The starting design was a 126-residue nanobody set against a largely helical face of acyl carrier protein from Pseudomonadota.

Target sequence: MDVSARKKLVSEYLSKLAGKQDLDDSVDIFETGLVNSLAAIQLISFLEKNFRIKVEIDDLDNANFCSIQAVCNFLERKAVINA

Starting design: EVQLVESGGGLVQPGGSLRLSCAASGRLSGLLAMAWYRQAPGKGRELVAGILFGGILRYADSVKGRFTISRDNAKNTLYLQMNSLRPEDTAVYYCVAAFLRPEDPYDPRYRIYKYWGQGTLVTVSS

A model of the two together, with the target as the first chain:
């Protein structure tokens, strides 16, 4: 899956989770209170299933999941490791 | 304000069994995951087993079929049943838990927080 398709899928899913249309790539969805712990669990499950990665507890860091751009950067790093 | 206390480590012969416990106390709302990691002398810390994201179980390949992770929600305690122990299982075993919640009422922003126990030593030797 190319970079543009990945970002679109992540953006659509995070927008749904946050209940926001046109969610900016850099908006922090945790600090704004848009995503709670249940939604975060759903996000991680979505990422594992759709991008065939394993999210470890060491990966659970605000910098990895707090925005569309953060998630995309994280997926790119996990894809390099798994390649 | 979360404390994780491991117990159950000790010396055991190859082929033996141990059961580790990790008692969690303090502010436990917003739990995302709990896991056991281990660190052998001279090596980096590695995942052993985890219960993630509403019950998804993870095991390192090296322990599959020998170790079983479980959690007693009523006691807020994570367990690791270790069977058929081998010398390469010798390590300090650490409990870890990750939460998504506000730090305190003066900072209403949600953040991921991780807490580690102090570890329990498991030695597998003849």
């Amino acid at each position: 899956m190319d970079v543009s398709a990945r970002k679109k899928l992540v953006s659509e899913y995070l927008s749904k989770l946050a209940g926001k249309q046109d969610l900016d790539d850099s908006v922090d969805i945790f600090e704004t209170g848009l995503v709670n712990s249940l939604a975060a669990i759903q996000l991680i499950s979505f990422l594992e299933k759709n991008f065939r990665i394993k999210v470890e507890i060491d990966d659970l860091d605000n910098a990895n999941f707090c925005s569309i751009q953060a998630v995309c950067n994280f997926l790119e790093r996990k894809a390099v490791i798994n390649a | 304000e979360v404390q994780l206390v491991e117990s159950g480590g000790g010396l055991v012969q190859p082929g033996g069994s141990l059961r580790l416990s990790c008692a969690a106390s303090g502010r436990l709302s917003g739990l995302l995951a709990m896991a056991w990691y281990r660190q052998a002398p001279g090596k980096g810390r590695e995942l052993v087993a985890g219960i993630l994201f509403g019950g998804i179980l993870r095991y390192a390949d090296s322990v599959k079929g020998r170790f079983t992770i479980s959690r007693d929600n009523a006691k807020n305690t994570l367990y690791l049943q270790m069977n058929s122990l081998r010398p390469e299982d010798t390590a300090v075993y650490y409990c870890v838990a990750a939460f998504l919640r506000p730090e305190d009422p003066y900072d209403p922003r949600y953040r991921i927080y991780k807490y580690w126990g102090q570890g329990t030593l498991v030695t597998v030797s003849s």

With each chain numbered sequentially rather than by antibody convention, the binder's Ala33, Ala35, Tyr37, Val96 and Ala98 surrounded target Ile57. Binder Leu32 in CDR1 and Phe53 in CDR2 met target Ile41, while binder Arg58 formed a salt bridge with target Glu48. CDR3 covered the target's Phe30, Glu31 and the stretch from Leu60 to Asn62. All structures and outcomes described here were computed, not measured, and may not reflect real binding.

Mutating binder alanine 33 to tryptophan gave a variant predicted to bind far more loosely than the starting design. The alanine had rested against target Ile57, whereas the variant could not be placed reliably on the target. The indole was presumably too large for this close-fitting site.

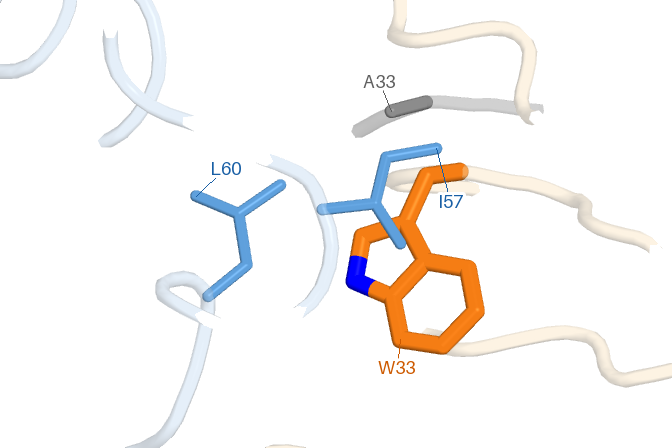
Alanine 33 to tryptophan beside target Ile57 and Leu60, with the old side chain gray, the new one orange and target residues blue. The close-ups each come from a single predicted structure, whose polar contacts are dashed; the text goes by what most predictions agree on, which may be fewer bonds.

The arginine 101 to glutamine variant, modelled with the target, appeared to be a stronger binder and became the working design. Neither side chain at this CDR3 position held a steady contact, and binder Ile112 lost its packing against target Asp61, so the contacts did not explain the gain.

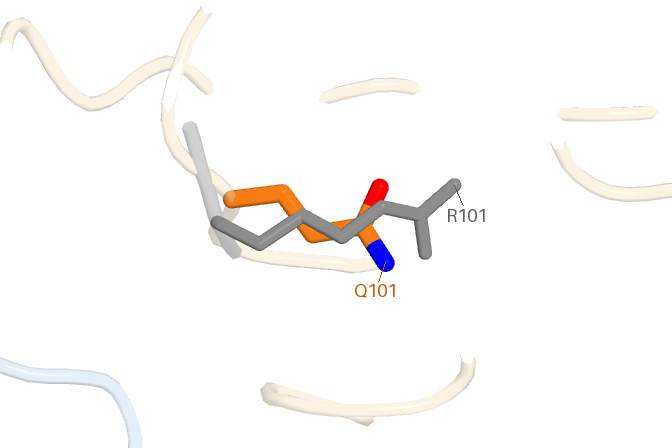
Arginine 101 to glutamine, with no target residue close enough to draw.

With leucine 31 to phenylalanine and arginine 109 to glutamine, the binder's predicted hold loosened. Binder position 31 only grazed target Ile41 before and after, and glutamine still lay against target Glu31. Losing a positive charge beside that carboxylate may have mattered, although neither mutation was tested alone.

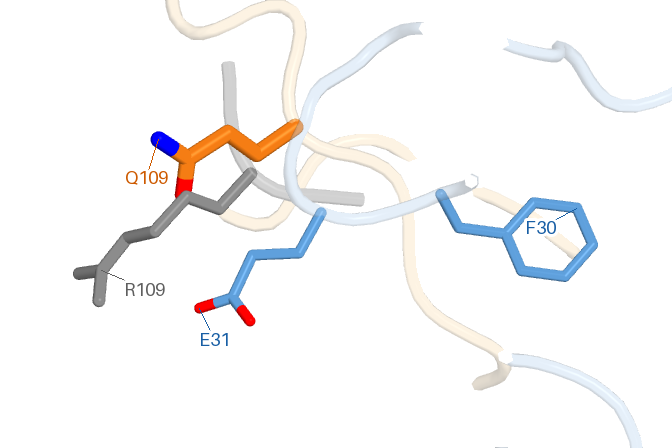
Arginine 109 to glutamine beside target Phe30 and Glu31.

Evaluated together, leucine 32 to isoleucine and isoleucine 112 to tryptophan hurt computed binding. Binder position 32 kept its contacts with target Ser37 and Ile41. The tryptophan retained a backbone hydrogen bond to target Asn62 and additionally reached target Ala40, Ile44, Asp61 and Phe65. Wider contact thus brought no net benefit, though either mutation could have been responsible.

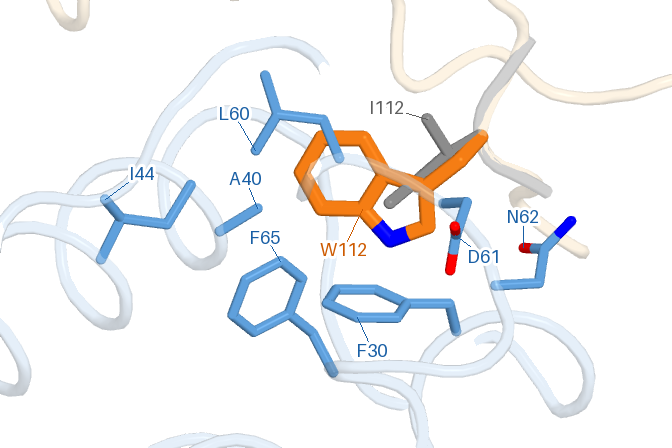
Isoleucine 112 to tryptophan among target Phe30, Ala40, Ile44, Leu60, Asp61, Asn62 and Phe65.

The isoleucine 112 to arginine variant had a looser modelled grip than the working design. Isoleucine had nestled against target Phe30, Leu60 and Asn62; arginine found no lasting partner, and the binder shifted on the target. A charged group was probably poorly suited to this largely nonpolar patch.

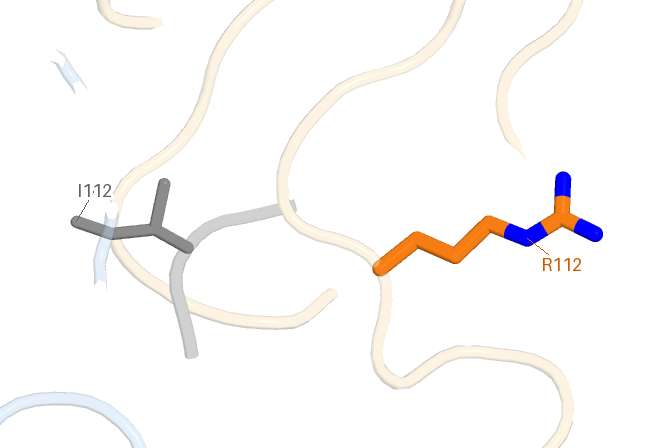
Isoleucine 112 to arginine, with the old binder laid onto the new pose and no target residue near enough to draw.

Combining glycine 54 to arginine with arginine 109 to glutamine was predicted to weaken binding. The new CDR2 arginine leaned on target Ile41, which glycine had only brushed, and glutamine again stayed against target Glu31. Both variants carrying binder Gln109 had now fared worse, which suggested, without isolating it, a role for the lost charge.

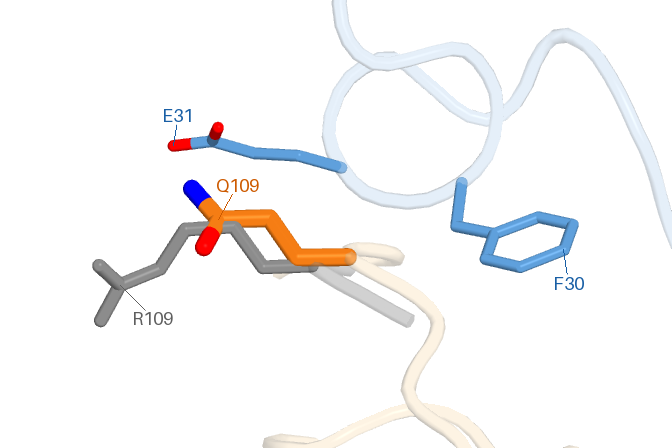
Arginine 109 to glutamine, shown with target Phe30 and Glu31.

In the modelled complex, the arginine 58 to leucine variant seemed a weaker binder. In the working design, this arginine formed salt bridges with target Glu48 and Glu56, touched target Lys54 and hydrogen-bonded to the backbone of target Val55. Leucine kept none of these contacts, probably because this acidic patch called for both reach and positive charge.

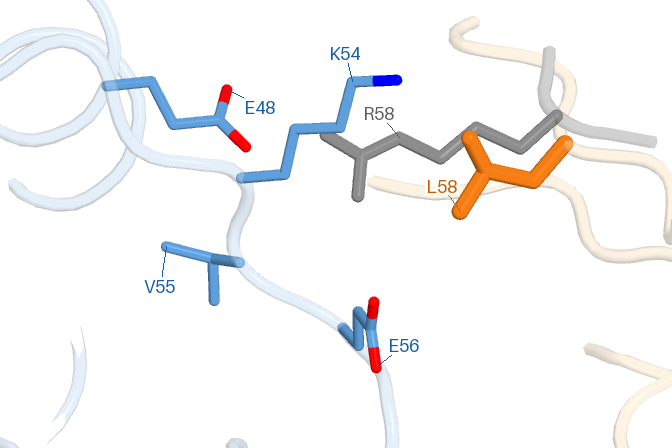
Arginine 58 to leucine near target Glu48, Lys54, Val55 and Glu56.

With lysine 114 to phenylalanine, the computed hold slackened. A hydrogen bond to the backbone of target Leu60 gave way to packing against target Ile57 and Leu60, while binder Ala33 and Ile112 lost touch with target Ile57 and Phe30, respectively. The ring apparently could not repay the loss of the polar bond and neighboring contacts.

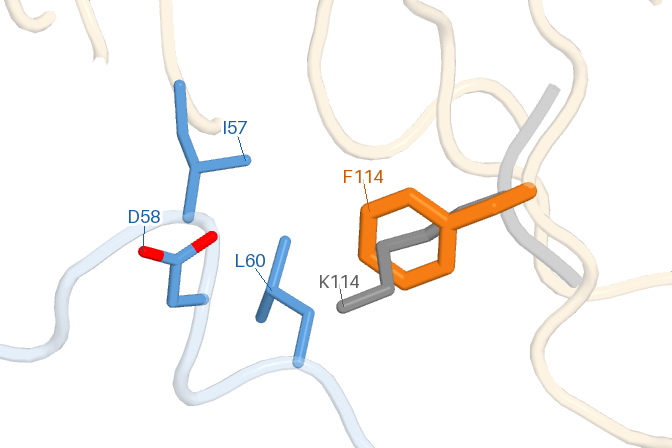
Lysine 114 to phenylalanine beside target Ile57, Asp58 and Leu60.

Glutamate 103 to valine neither helped nor hurt predicted binding and was not retained. Neither residue engaged the target steadily, which may explain why this CDR3 position tolerated such different chemistry.

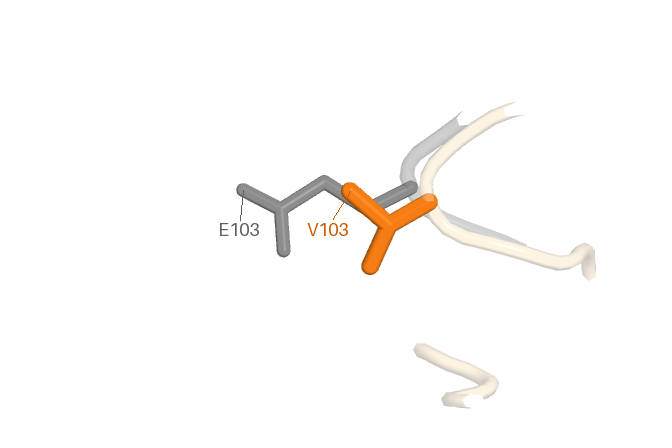
Glutamate 103 to valine, with no target residue within drawing distance.

For the variant pairing glycine 30 to histidine with phenylalanine 53 to tyrosine, the expected grip was looser than before. Histidine hydrogen-bonded to target Ser37, which glycine had scarcely reached. Tyrosine stayed on target Ile44 and bonded to target Glu48 but left target Val55 and Leu60, while binder Arg58 lost its bond to that valine's backbone. The new hydrogen bonds may have been worth less than the contacts lost.

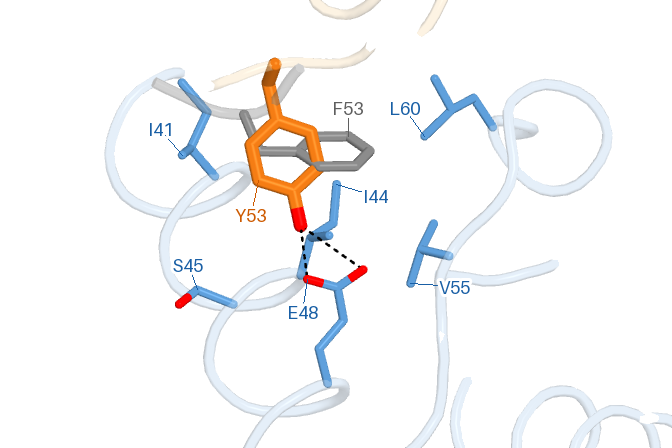
Phenylalanine 53 to tyrosine among target Ile41, Ile44, Ser45, Glu48, Val55 and Leu60.

Leucine 100 to phenylalanine was predicted to bind far more tightly than the working design and was carried forward. Leucine had touched target Phe30, Asn36 and Ser37; phenylalanine gave up the asparagine but extended to target Ala39 and Ala40. Their small side chains plausibly left room for a flat ring against the helix. Binder Tyr110 also gained contacts with target Asn36 and Ser37, and binder Arg111 a salt bridge with target Asp28.

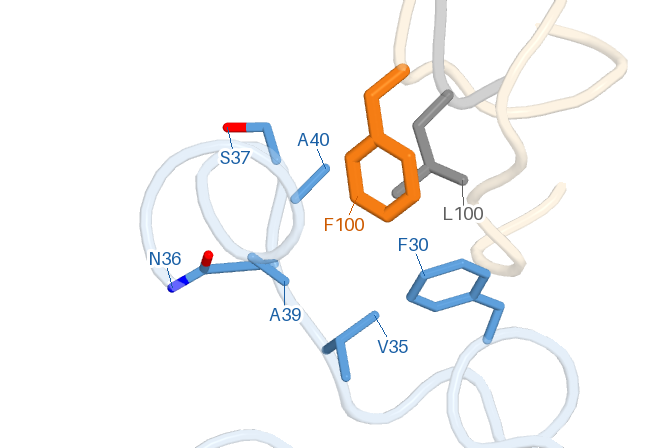
Leucine 100 to phenylalanine among target Phe30, Val35, Asn36, Ser37, Ala39 and Ala40.

The variant with glycine 54 to asparagine and alanine 98 to isoleucine was modelled as a stronger binder, and both mutations entered the working design. Asparagine lightly brushed target Glu48, where glycine had lacked a steady contact, and isoleucine lay against target Leu60 as alanine had. Binder Arg58 regained its backbone partner, target Val55, lost in the previous step. Fuller nonpolar packing may have helped, but the two contributions could not be separated.

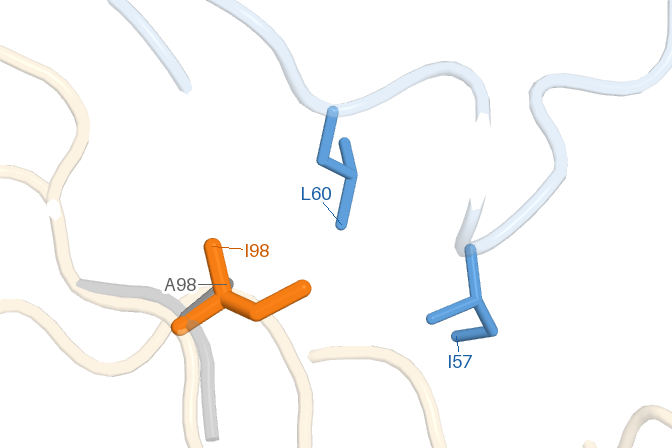
Alanine 98 to isoleucine beside target Ile57 and Leu60.

With isoleucine 56 to threonine and tyrosine 113 to phenylalanine, the predicted hold was essentially unchanged, and the working design stood. Neither binder position made persistent contact with the target before or after, so adding one hydroxyl and removing another apparently mattered little.

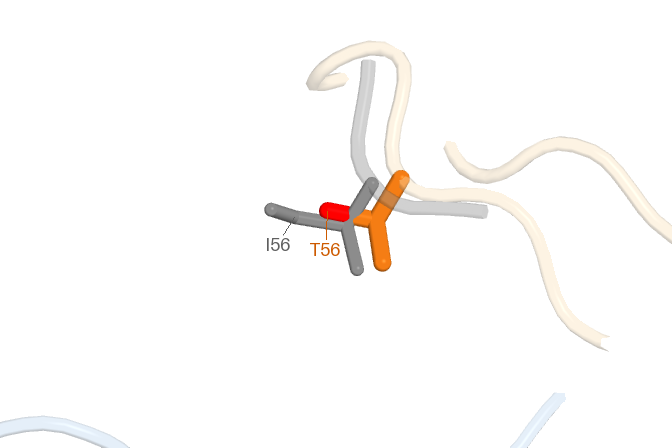
Isoleucine 56 to threonine, with no target residue near enough to show.

When leucine 32 to aspartate was evaluated, it severely hurt computed binding. The leucine, by then resting on target Ala40, gave way to a residue with no stable contact. Binder Phe100 and Tyr110 also parted from target Ala39 and Ser37, respectively. A carboxylate is costly to remove from water, and it probably disrupted this nonpolar cluster.

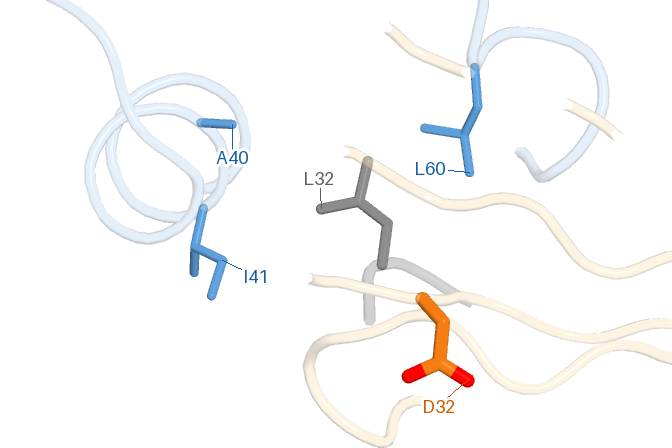
Leucine 32 to aspartate near target Ala40, Ile41 and Leu60.

The glycine 50 to threonine variant's modelled grip was looser than before. Threonine pressed on target Ile57, which glycine had only skimmed, and binder Ala33 and Ile98 joined it there. However, binder Leu52 left that isoleucine, binder Tyr37 lost packing against target Asp58, and binder Arg109 lost a salt bridge with target Glu31. The added bulk may have unsettled an already adequate fit.

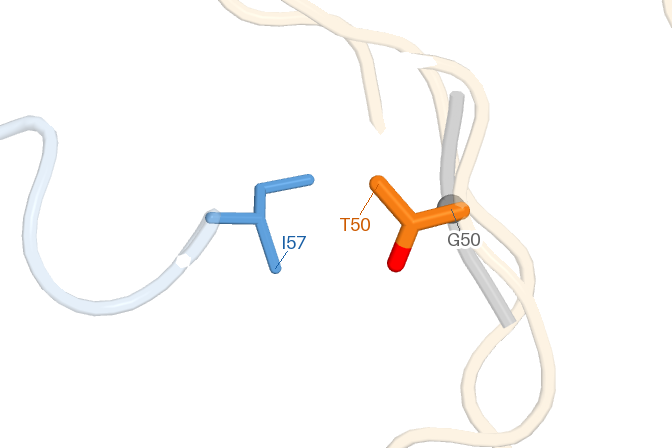
Glycine 50 to threonine beside target Ile57.

Aspartate 104 to serine with aspartate 107 to serine gave predicted binding indistinguishable from the working design, and neither was kept. Both CDR3 positions remained without steady target contacts. Removing negative charge there brought no evident advantage, despite the acidic residues on the target.

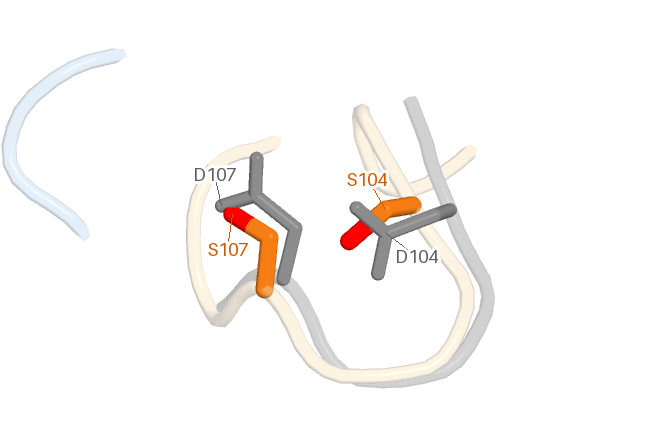
Aspartate 104 to serine and aspartate 107 to serine, with no target residue close enough to draw.

The variant combining isoleucine 56 to threonine and glutamate 103 to valine seemed no different as a binder when modelled, and was set aside. As before, neither position held on to the target. Binder Tyr110 gained hydrogen bonds to the backbone of target Phe30 and Ser37 without discernible benefit.

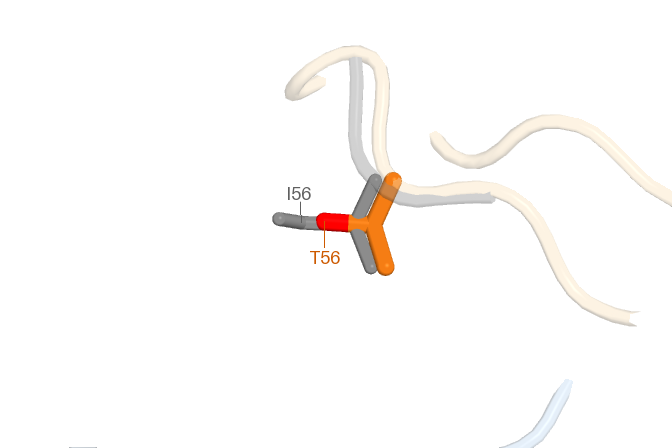
Isoleucine 56 to threonine, with no target residue within drawing distance.

The best design overall carried arginine 101 to glutamine, leucine 100 to phenylalanine, glycine 54 to asparagine and alanine 98 to isoleucine. It was predicted to bind far better than the starting design, through a confidently modelled interface.

Final design: EVQLVESGGGLVQPGGSLRLSCAASGRLSGLLAMAWYRQAPGKGRELVAGILFNGILRYADSVKGRFTISRDNAKNTLYLQMNSLRPEDTAVYYCVAIFFQPEDPYDPRYRIYKYWGQGTLVTVSS

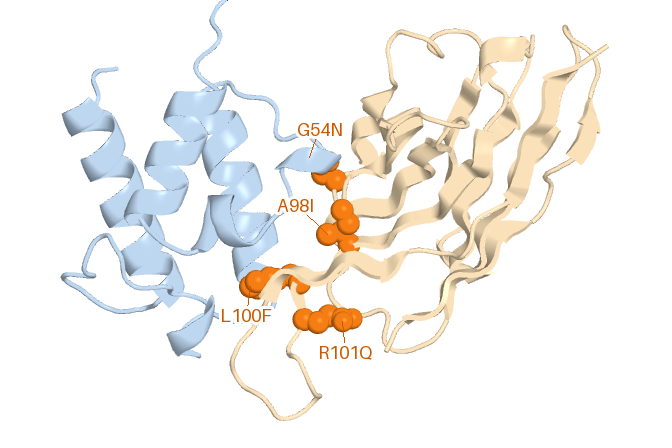
The final complex, with the target pale blue, the binder pale orange and side chains that differ from the start as orange spheres.

Taken together, the predictions favored a binder with closely fitted nonpolar side chains: phenylalanine at 100 against target Phe30, Ala39 and Ala40, leucine at 32 beside it, and isoleucine at 112 against target Leu60. Binder Ile98 and Asn54 were favored as a pair, and Gln101 for reasons the contacts did not reveal. Around this core, the predictions favored long, positively charged side chains: binder Arg58 for target Glu48 and Glu56, binder Lys114 for the backbone of target Leu60 and, less certainly, binder Arg109 for target Glu31. They disfavored added bulk at binder positions 33 and 50 around target Ile57, charge at binder positions 32 and 112, and nonpolar replacements for the binder's Arg58 or Lys114.